A minibinder against Prevotella serine O-acetyltransferase

The starting design is a 73-residue minibinder that lies against serine O-acetyltransferase from Prevotella, pairing its strands with the target's. The structures and binding effects described here are model predictions, and experiments might show something different.

Target sequence: MLVGGVSRFFYQILGLKYQISIHRQTKIGYGLRIVHNGPIVINVSATIGDNVDIYQYTTIGSMFLKAAQIGNNVYIGPSVCIVEDVKIGDGVTIGAGSVIVKDVEEGCTVAGNPAKVISHKEPGRLVWRRWNREWNKYNKK

Starting binder sequence: DDDDAEYIPIEIEVEEDGEIQRYVVIVEQTDDGLRALEAIQIDPNNLNTNLDDPGFTYTEVDLDDLPFPLTFN

Co-folded model of the target and the binder:
Amino acid sequence: MLVGGVSRFFYQILGLKYQISIHRQTKIGYGLRIVHNGPIVINVSATIGDNVDIYQYTTIGSMFLKAAQIGNNVYIGPSVCIVEDVKIGDGVTIGAGSVIVKDVEEGCTVAGNPAKVISHKEPGRLVWRRWNREWNKYNKK
Amino acid sequence: DDDDAEYIPIEIEVEEDGEIQRYVVIVEQTDDGLRALEAIQIDPNNLNTNLDDPGFTYTEVDLDDLPFPLTFN
């Protein structure tokens, strides 16, 4: 019977610890939720509101302009690509595999490449854990 | 009092050994940027978001023991 502790130890040391990296100057709200611990790219110039869910393999990128401004209560499915210079409204749902190339109106569900509105129903429906500003400041006194 | 600091809960869900694990990292935000302070592990089925609620149950986790790297660089 192999002693499993050595394999797990090497596995942790060899770099799995760096799958999630966020530039410390990025503006993010409370309740950012990262699901499935996969690679995610968030350009430092992005702004992310409160209670945003981001699934693995999603890129919020920038090439020449400021990265996306993302509102509150937004669901961003896996393998989504959001181009620069767009605004994602509150309560938007972005389906898996979508490519967002222009502003998305609040409350919409969009999907596809390029993404198109497929519904205006149930804004924010997939963001089920919602922190508020009174989630209670971490008390350090 | 430190009125310039803001504390942000960041939730990370991972699958480990076939089971869903859910962590909340408490992140301090100042003019110098984001910094992780501590982490807790919560029941994946618990929807409570109020850390001061006596019913909010969690286990403290050393930042170095997290099964996922979360870095602010």
């Amino acid at each position: 019977m192999l002693v499993g502790g050595v394999s797990r130890f090497f596995y942790q040391i060899l770099g799995l610890k760096y799958q999630i990296s966020i530039h410390r100057q990025t503006k993010i709200g409370y309740g950012l939720r990262i699901v499935h611990n996969g690679p995610i790219v968030i350009n430092v110039s992005a702004t992310i509101g409160d209670n945003v869910d981001i699934y693995q393999y999603t890129t919020i990128g920038s090439m020449f302009l400021k990265a996306a401004q993302i509102g509150n209560n937004v669901y961003i499915g896996p393998s989504v690509c959001i181009v620069e210079d767009v605004k994602i409204g509150d309560g938007v749902t972005i389906g898996a595999g979508s490519v967002i190339v222009k502003d998305v109106e609040e409350g919409c569900t969009v999907a596809g490449n390029p993404a198109k509105v497929i519904s205006h129903k149930e804004p924010g429906r997939l963001v089920w854990r919602r922190w508020n500003r009174e989630w209670n400041k971490y008390n350090k006194k | 009092d430190d009125d310039d600091a803001e504390y942000i809960p960041i939730e990370i869900e991972v699958e480990e050994d076939g089971e869903i694990q859910r962590y909340v990292v408490i992140v301090e935000q100042t003019d110098d940027g984001l910094r992780a302070l501590e982490a807790i592990q919560i029941d994946p089925n618990n929807l409570n978001t109020n850390l001061d609620d006596p019913g909010f149950t969690y286990t403290e986790v050393d930042l170095d023991d997290l099964p996922f790297p979360l870095t602010f660089n």

The binder's first strand makes backbone hydrogen bonds along the target from Gly31 to His36, with its Glu11 and Glu13 forming salt bridges to the target's Arg33. Its fifth strand pairs with the target from Ile20 to Arg24. A binder loop around positions 46 to 51 lies over the target's Trp128, Trp131 and Trp135. Each variant is compared with the incumbent, the best design so far, which at first is this one.

What happens when the binder's Glu6 goes to Gln and Thr71 to Asn? Glu6, on the first strand, forms a salt bridge with the target's Arg133. Thr71, on the fifth, pairs with the target's Ile20 and Ile22 and hydrogen-bonds to Ser21. The variant is predicted to be neutral and is set aside. Gln6 only grazes Arg133, and Asn71 loses the Ser21 bond but keeps the backbone pairing, which may be what matters here.

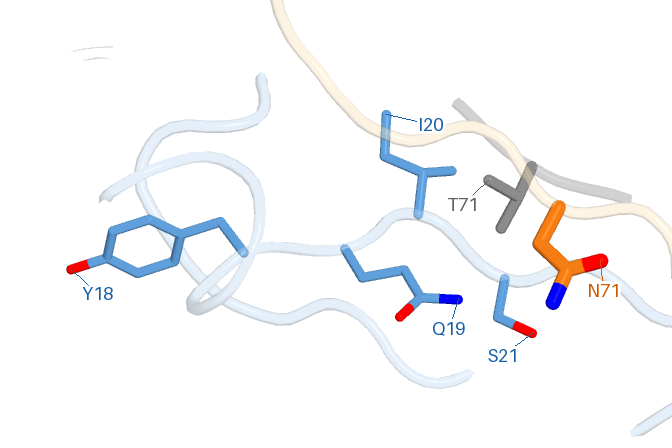
Thr71 to Asn near the target's Tyr18, Gln19, Ile20 and Ser21, with the old side chain gray, the new one orange and target residues blue. These views use one predicted model apiece and draw its polar contacts as dashes; the text follows the consensus of the predictions, so the two can differ.

What about Glu13 to Ser? Besides its salt bridge to the target's Arg33, this glutamate rests against Val35 and pairs with Ile34 and His36. Predicted binding is about the same, so the incumbent stays. Serine keeps only the backbone bonds, which suggests that the long acidic side chain is dispensable.

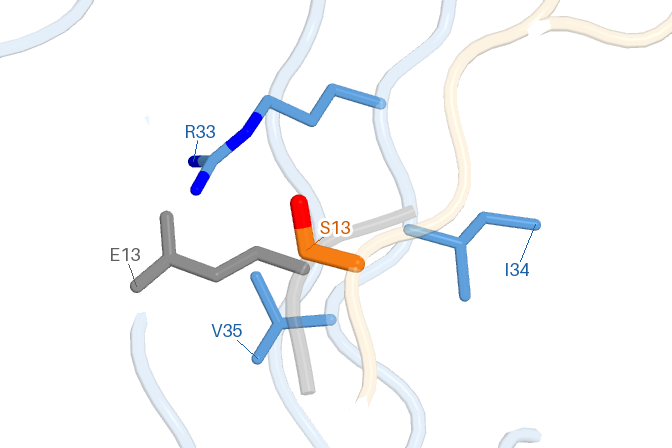
Glu13 to Ser beside the target's Arg33, Ile34 and Val35.

Suppose the same Glu13 goes to Gly, along with Ile8 to Gly, where the isoleucine lies against the target's Tyr30. How does that fare? This variant is predicted to bind worse and is dropped. Gly8 hardly reaches Tyr30, and Gly13 pairs with the target's Ile34 and Asn37 instead of Ile34 and His36. Since serine is tolerated at 13, the likelier causes are lost packing at 8 or the flexibility that glycines bring to a strand.

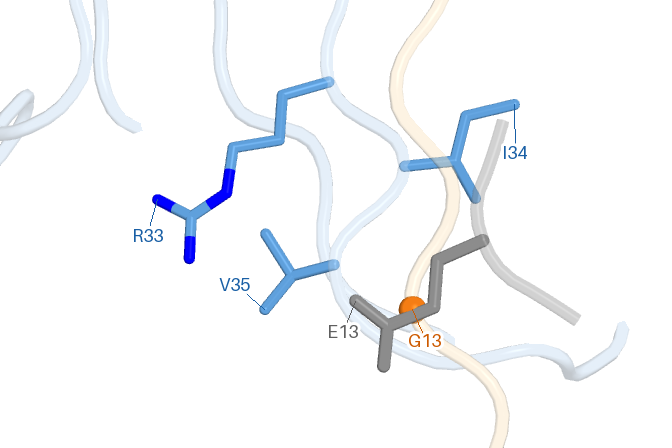
Glu13 to Gly beside the target's Arg33, Ile34 and Val35.

How do Ala5 to Gln and Pro9 to Tyr compare? Ala5 sits in a loop with no lasting target contact, while Pro9, on the first strand, nestles among the target's Tyr30, Trp131 and Trp135 and bonds to the backbone of Gly31. The pair is predicted to be neutral and is not kept. Gln5 stays uninvolved. Tyr9 loses Trp131 but adds hydrogen bonds to the backbone of the target's Leu32 and Trp135, perhaps an even trade.

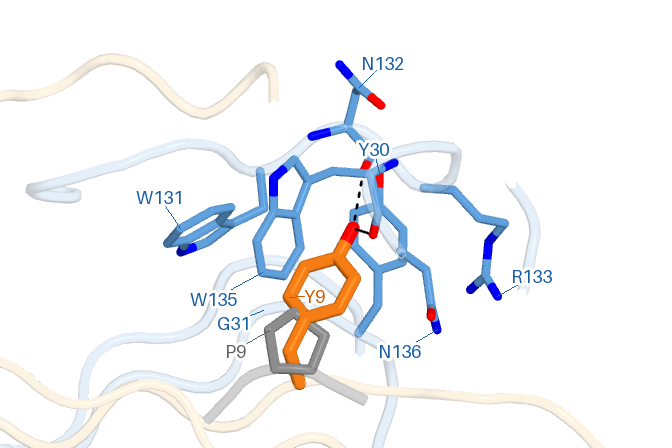
Pro9 to Tyr among the target's Tyr30, Gly31, Trp131 and Trp135.

What follows from Ile12 to Val with Leu70 to Met? These residues, on the first and fifth strands, both press against the target's Ile20. The variant is predicted to bind about as well as the incumbent, which remains. Both replacements still touch Ile20, so this patch seems to accept more than one shape of hydrophobic side chain.

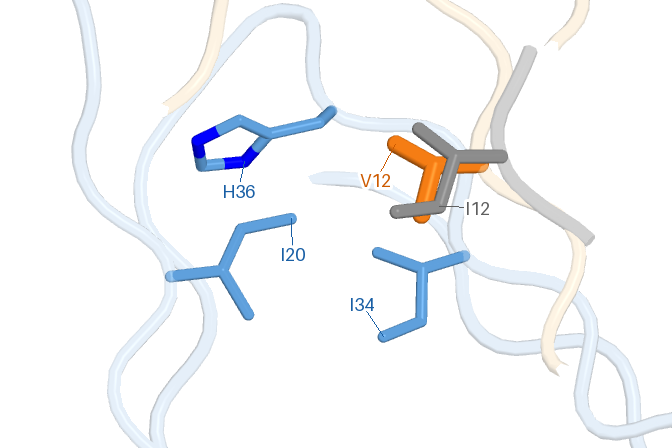
Ile12 to Val near the target's Ile20, Ile34 and His36.

And Phe72 to Leu? The ring, near the end of the fifth strand, lies against the target's Ile22 and Arg24. The change is predicted to be deleterious and is discarded. Leucine scarcely reaches either residue. A broad, flat ring can cover an isoleucine and the long arm of an arginine together, and leucine is probably too small to do so.

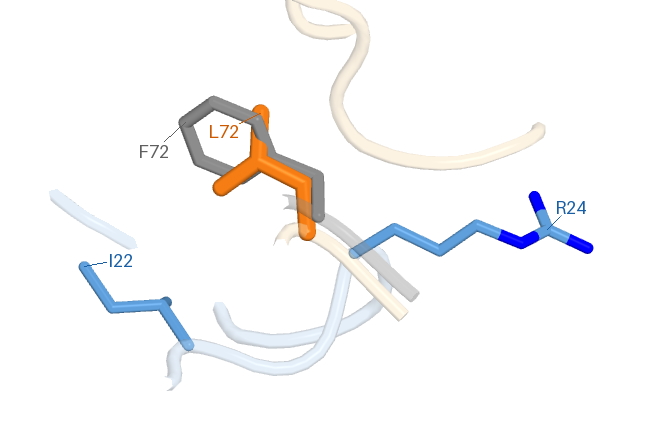
Phe72 to Leu beside the target's Ile22 and Arg24.

What does Val14 to Leu do? This first-strand valine touches the target's Asn37. The predicted effect is neutral, and valine stays. Leucine leans on the target's His36 instead, apparently exchanging one contact for another of similar worth.

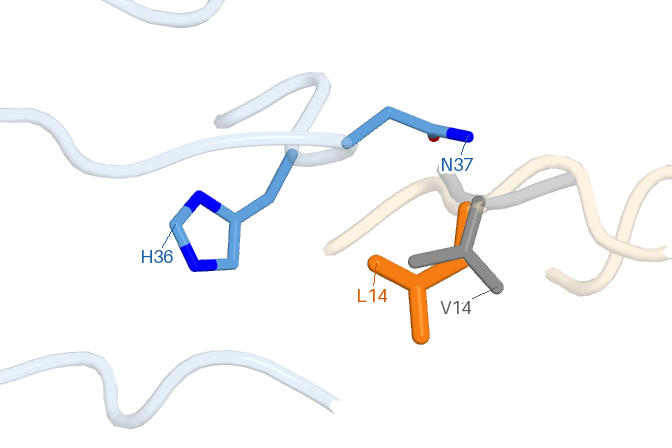
Val14 to Leu near the target's His36 and Asn37.

Now take Leu34 to Gln, on the third strand, where leucine contacts the target's Arg24 and Ile28 and bonds to the Arg24 backbone. What is the result? Binding is predicted to change little, and the incumbent stands. Glutamine keeps those contacts and adds hydrogen bonds to the backbone of the target's His23 and Thr26. These may just repay the cost of taking a polar group out of water.

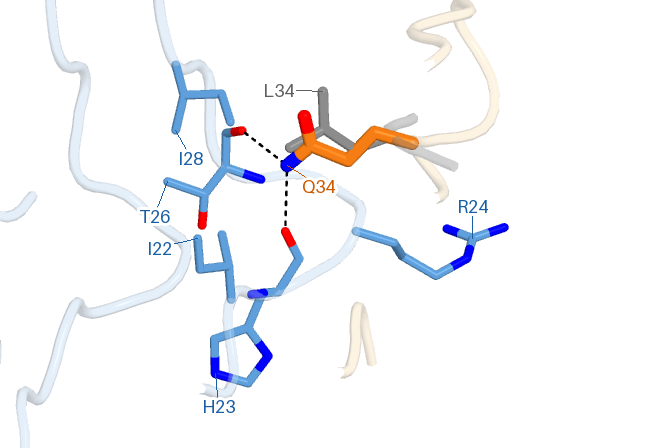
Leu34 to Gln among the target's Ile22, His23, Arg24, Thr26 and Ile28.

What of Tyr7 to Phe with Asp52 to Glu? Tyr7, on the first strand, rests against the target's Tyr138, and the loop residue Asp52 only brushes Asn136. Together they are predicted to be neutral, and neither is adopted. Phe7 still meets Tyr138, while Glu52 just grazes the target's Lys137. In this design the ring at 7 seems to suffice without its hydroxyl.

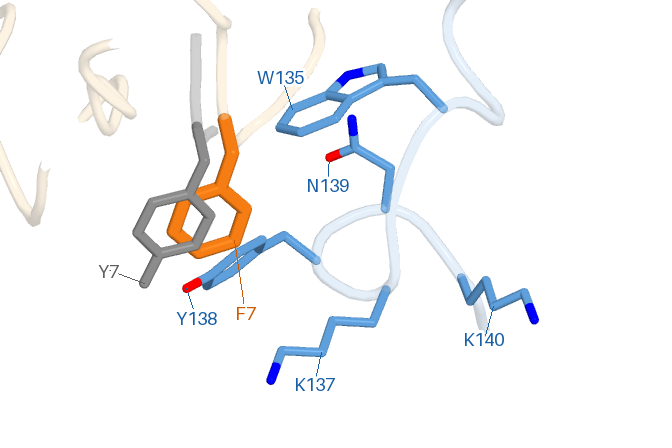
Tyr7 to Phe near the target's Trp135, Lys137, Tyr138 and Asn139.

How does the binder respond to Arg22 to Lys and Thr71 to Lys? Its Arg22, on the second strand, sits near the like charges of the target's Arg33 and Arg129, and Thr71 has its backbone pairing and its bond to the target's Ser21. The variant is predicted to bind neither better nor worse, so it is left behind. Lys22 is still a positive charge near Arg33. Lys71 trades Ser21 for contact with the target's Gln19 and keeps the pairing, again suggesting that the backbone counts most there.

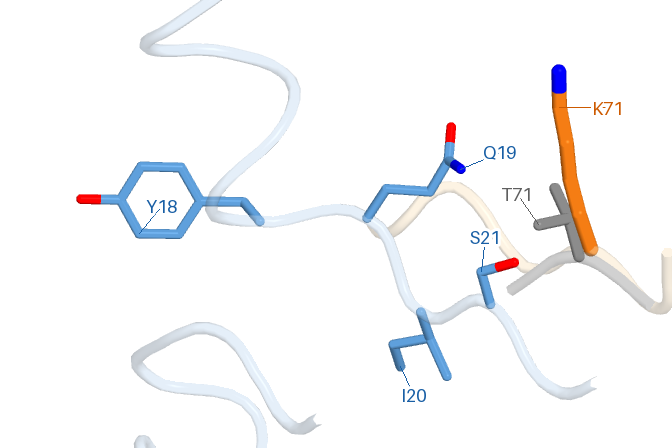
Thr71 to Lys near the target's Tyr18, Gln19, Ile20 and Ser21.

What would Pro69 to Val bring? This fifth-strand proline touches the target's Tyr18 and Gln19 and bonds to the backbone of Ile20. The variant is predicted to bind better and becomes the incumbent. Val69 lies against the target's Lys17 and Gln19 and now pairs with Tyr18 as well as Ile20, while the binder's Leu66 gains a backbone bond to Lys17. Proline has no backbone NH to donate, whereas valine has one and favors strands, so the likely gain is a longer stretch of shared sheet.

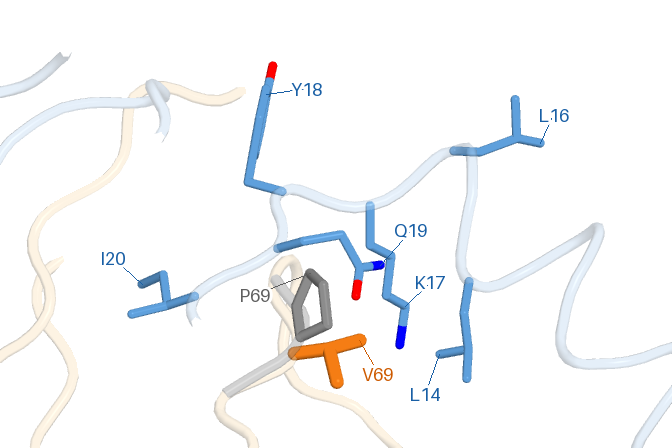
Pro69 to Val along the target's Lys17, Tyr18, Gln19 and Ile20.

With Val69 in place, what about Tyr7 to Phe and Phe72 to Met? Tyr7 touches the target's Tyr138, and Phe72 covers its Ile22 and Arg24. The pair is predicted to be deleterious and is rejected. Phe7 leaves Tyr138 and makes a backbone bond to the target's Tyr30, while Met72 keeps Arg24 but loses Ile22. The earlier variants point toward the missing ring at 72, though this one cannot separate the two changes.

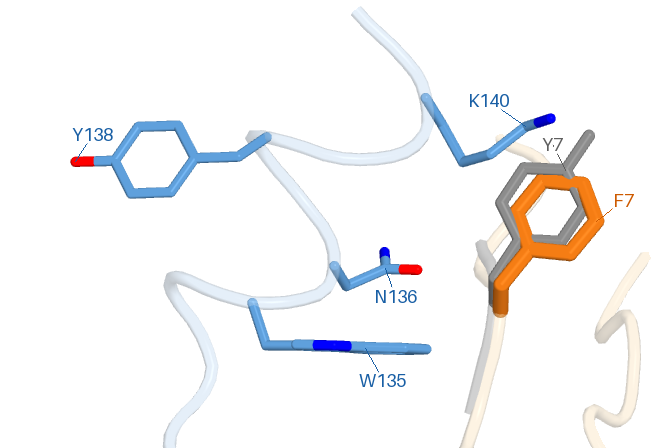
Tyr7 to Phe near the target's Trp135, Asn136, Tyr138 and Lys140.

Where do Asp32 to Glu and Leu51 to Pro lead? Both are in loops: Asp32 makes backbone hydrogen bonds to the target's Arg24 and Gln25, and Leu51 rests on Trp135. The combination is predicted to be beneficial, and both changes join Val69 in the new incumbent. Glu32 keeps the same bonds. Pro51 contacts the target's Arg129, Trp131 and Trp135, and the binder's Asp52 gains a hydrogen bond to the target's Asn132. Proline stacks well against aromatic rings and stiffens loops, making it the plausible source, but neither change is tested alone.

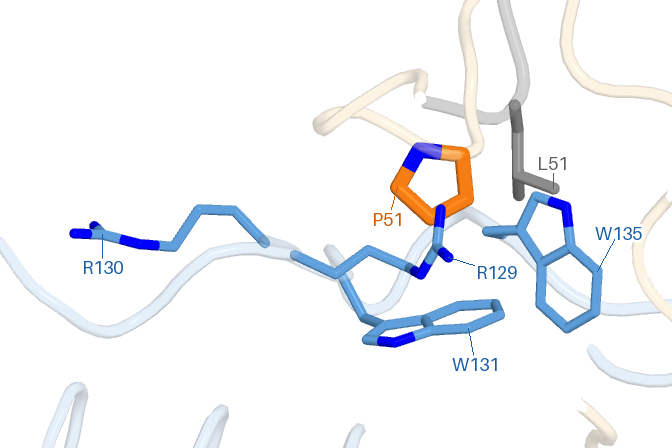
Leu51 to Pro by the target's Arg129, Arg130, Trp131 and Trp135, with the old binder laid onto the new pose.

What happens with Val25 to Ile, at a second-strand position that has no lasting contact with the target? The variant is predicted to bind worse, so valine is retained. Isoleucine makes no steady contact either. Elsewhere, Pro51 loses the target's Trp131 and Asp52 loses Asn132, while the binder's Glu11 and Thr49 gain contacts. The extra bulk may shift the binder's fold, but the contacts offer no clear explanation.

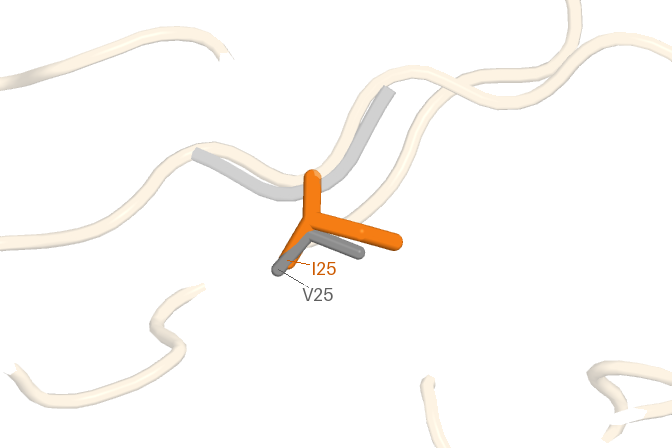
Val25 to Ile, with no target residue close enough to be drawn.

What if Pro51 returns to Leu while Tyr58 goes to Leu? Pro51 sits against the target's Arg129, Trp131 and Trp135, and Tyr58, on the fourth strand, only skims Lys137. Binding is predicted to be worse, and the incumbent holds. Leu51 keeps both tryptophans but loses Arg129, the bond from Asp52 to the target's Asn132 disappears, and Leu58 has no steady contact. This fits a role for proline in shaping the loop, although losing Tyr58 could also contribute.

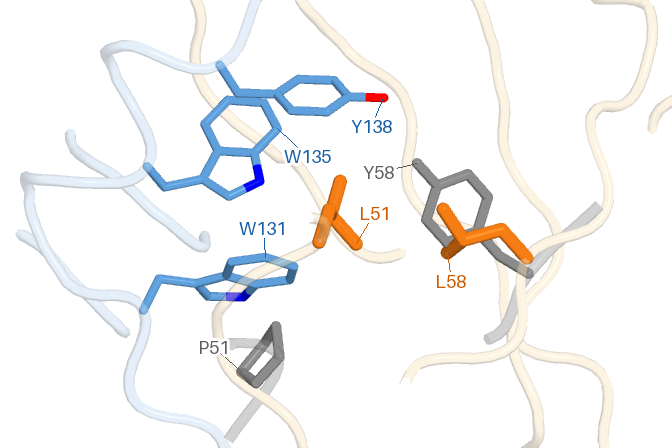
Pro51 to Leu and Tyr58 to Leu near the target's Trp131, Trp135 and Tyr138, with the old binder laid onto the new pose.

How does Tyr7 to Phe fare alongside Val24 to Tyr? Tyr7 now lies against the target's Tyr138 and Asn139, with backbone bonds to Tyr30 and Asn139, and the second-strand Val24 touches Trp131. The variant is predicted to be deleterious and is not carried forward. Phe7 keeps only Tyr138. Tyr24 still meets Trp131, but the binder's Phe56 loses that tryptophan and Pro9 loses the target's Trp135. The larger ring at 24 may crowd this cluster, or Tyr7 may matter more than it did at the start.

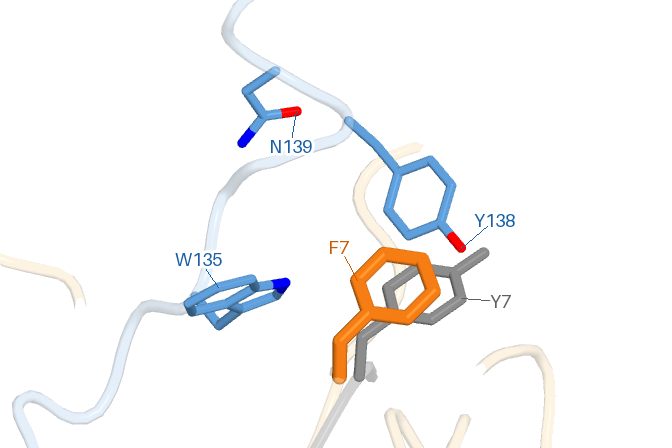
Tyr7 to Phe near the target's Trp135, Tyr138 and Asn139.

The best design overall carries Asp32 to Glu, Leu51 to Pro and Pro69 to Val. It is predicted to bind far better than the start, with a confidently modelled interface.

Final binder sequence: DDDDAEYIPIEIEVEEDGEIQRYVVIVEQTDEGLRALEAIQIDPNNLNTNPDDPGFTYTEVDLDDLPFVLTFN

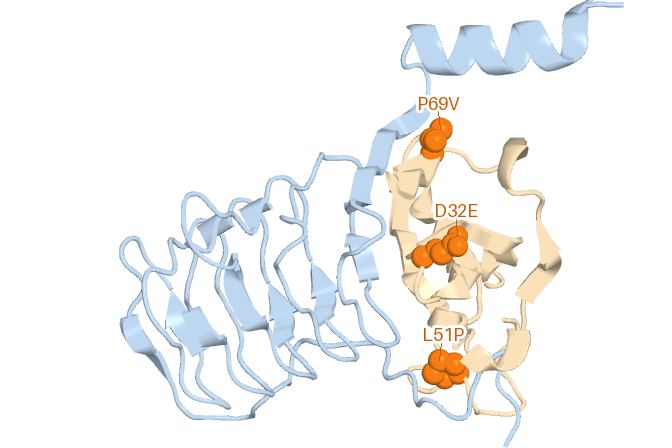
The final complex, with the target pale blue, the binder pale orange and the side chains that differ from the start as orange spheres.

What, then, does this target want? The predictions favor backbone pairing through binder positions 9 to 13 and 69 to 73, with a strand-forming residue such as valine at 69 in place of proline. They favor an aromatic ring at 72, over the target's Ile22 and Arg24, and proline at 51, among its tryptophans, here accompanied by Glu32. Hydrophobic side chains at 12 and 70 cover the target's Ile20 with some freedom of shape, while 13 and 71 accept different polar side chains as long as the pairing survives. The predictions argue against leucine at 72 and isoleucine at 25. With less certainty, because these come in pairs, they also discourage glycines in the first strand, methionine at 72, tyrosine at 24 and the loss of Tyr7 or Tyr58 from the improved design.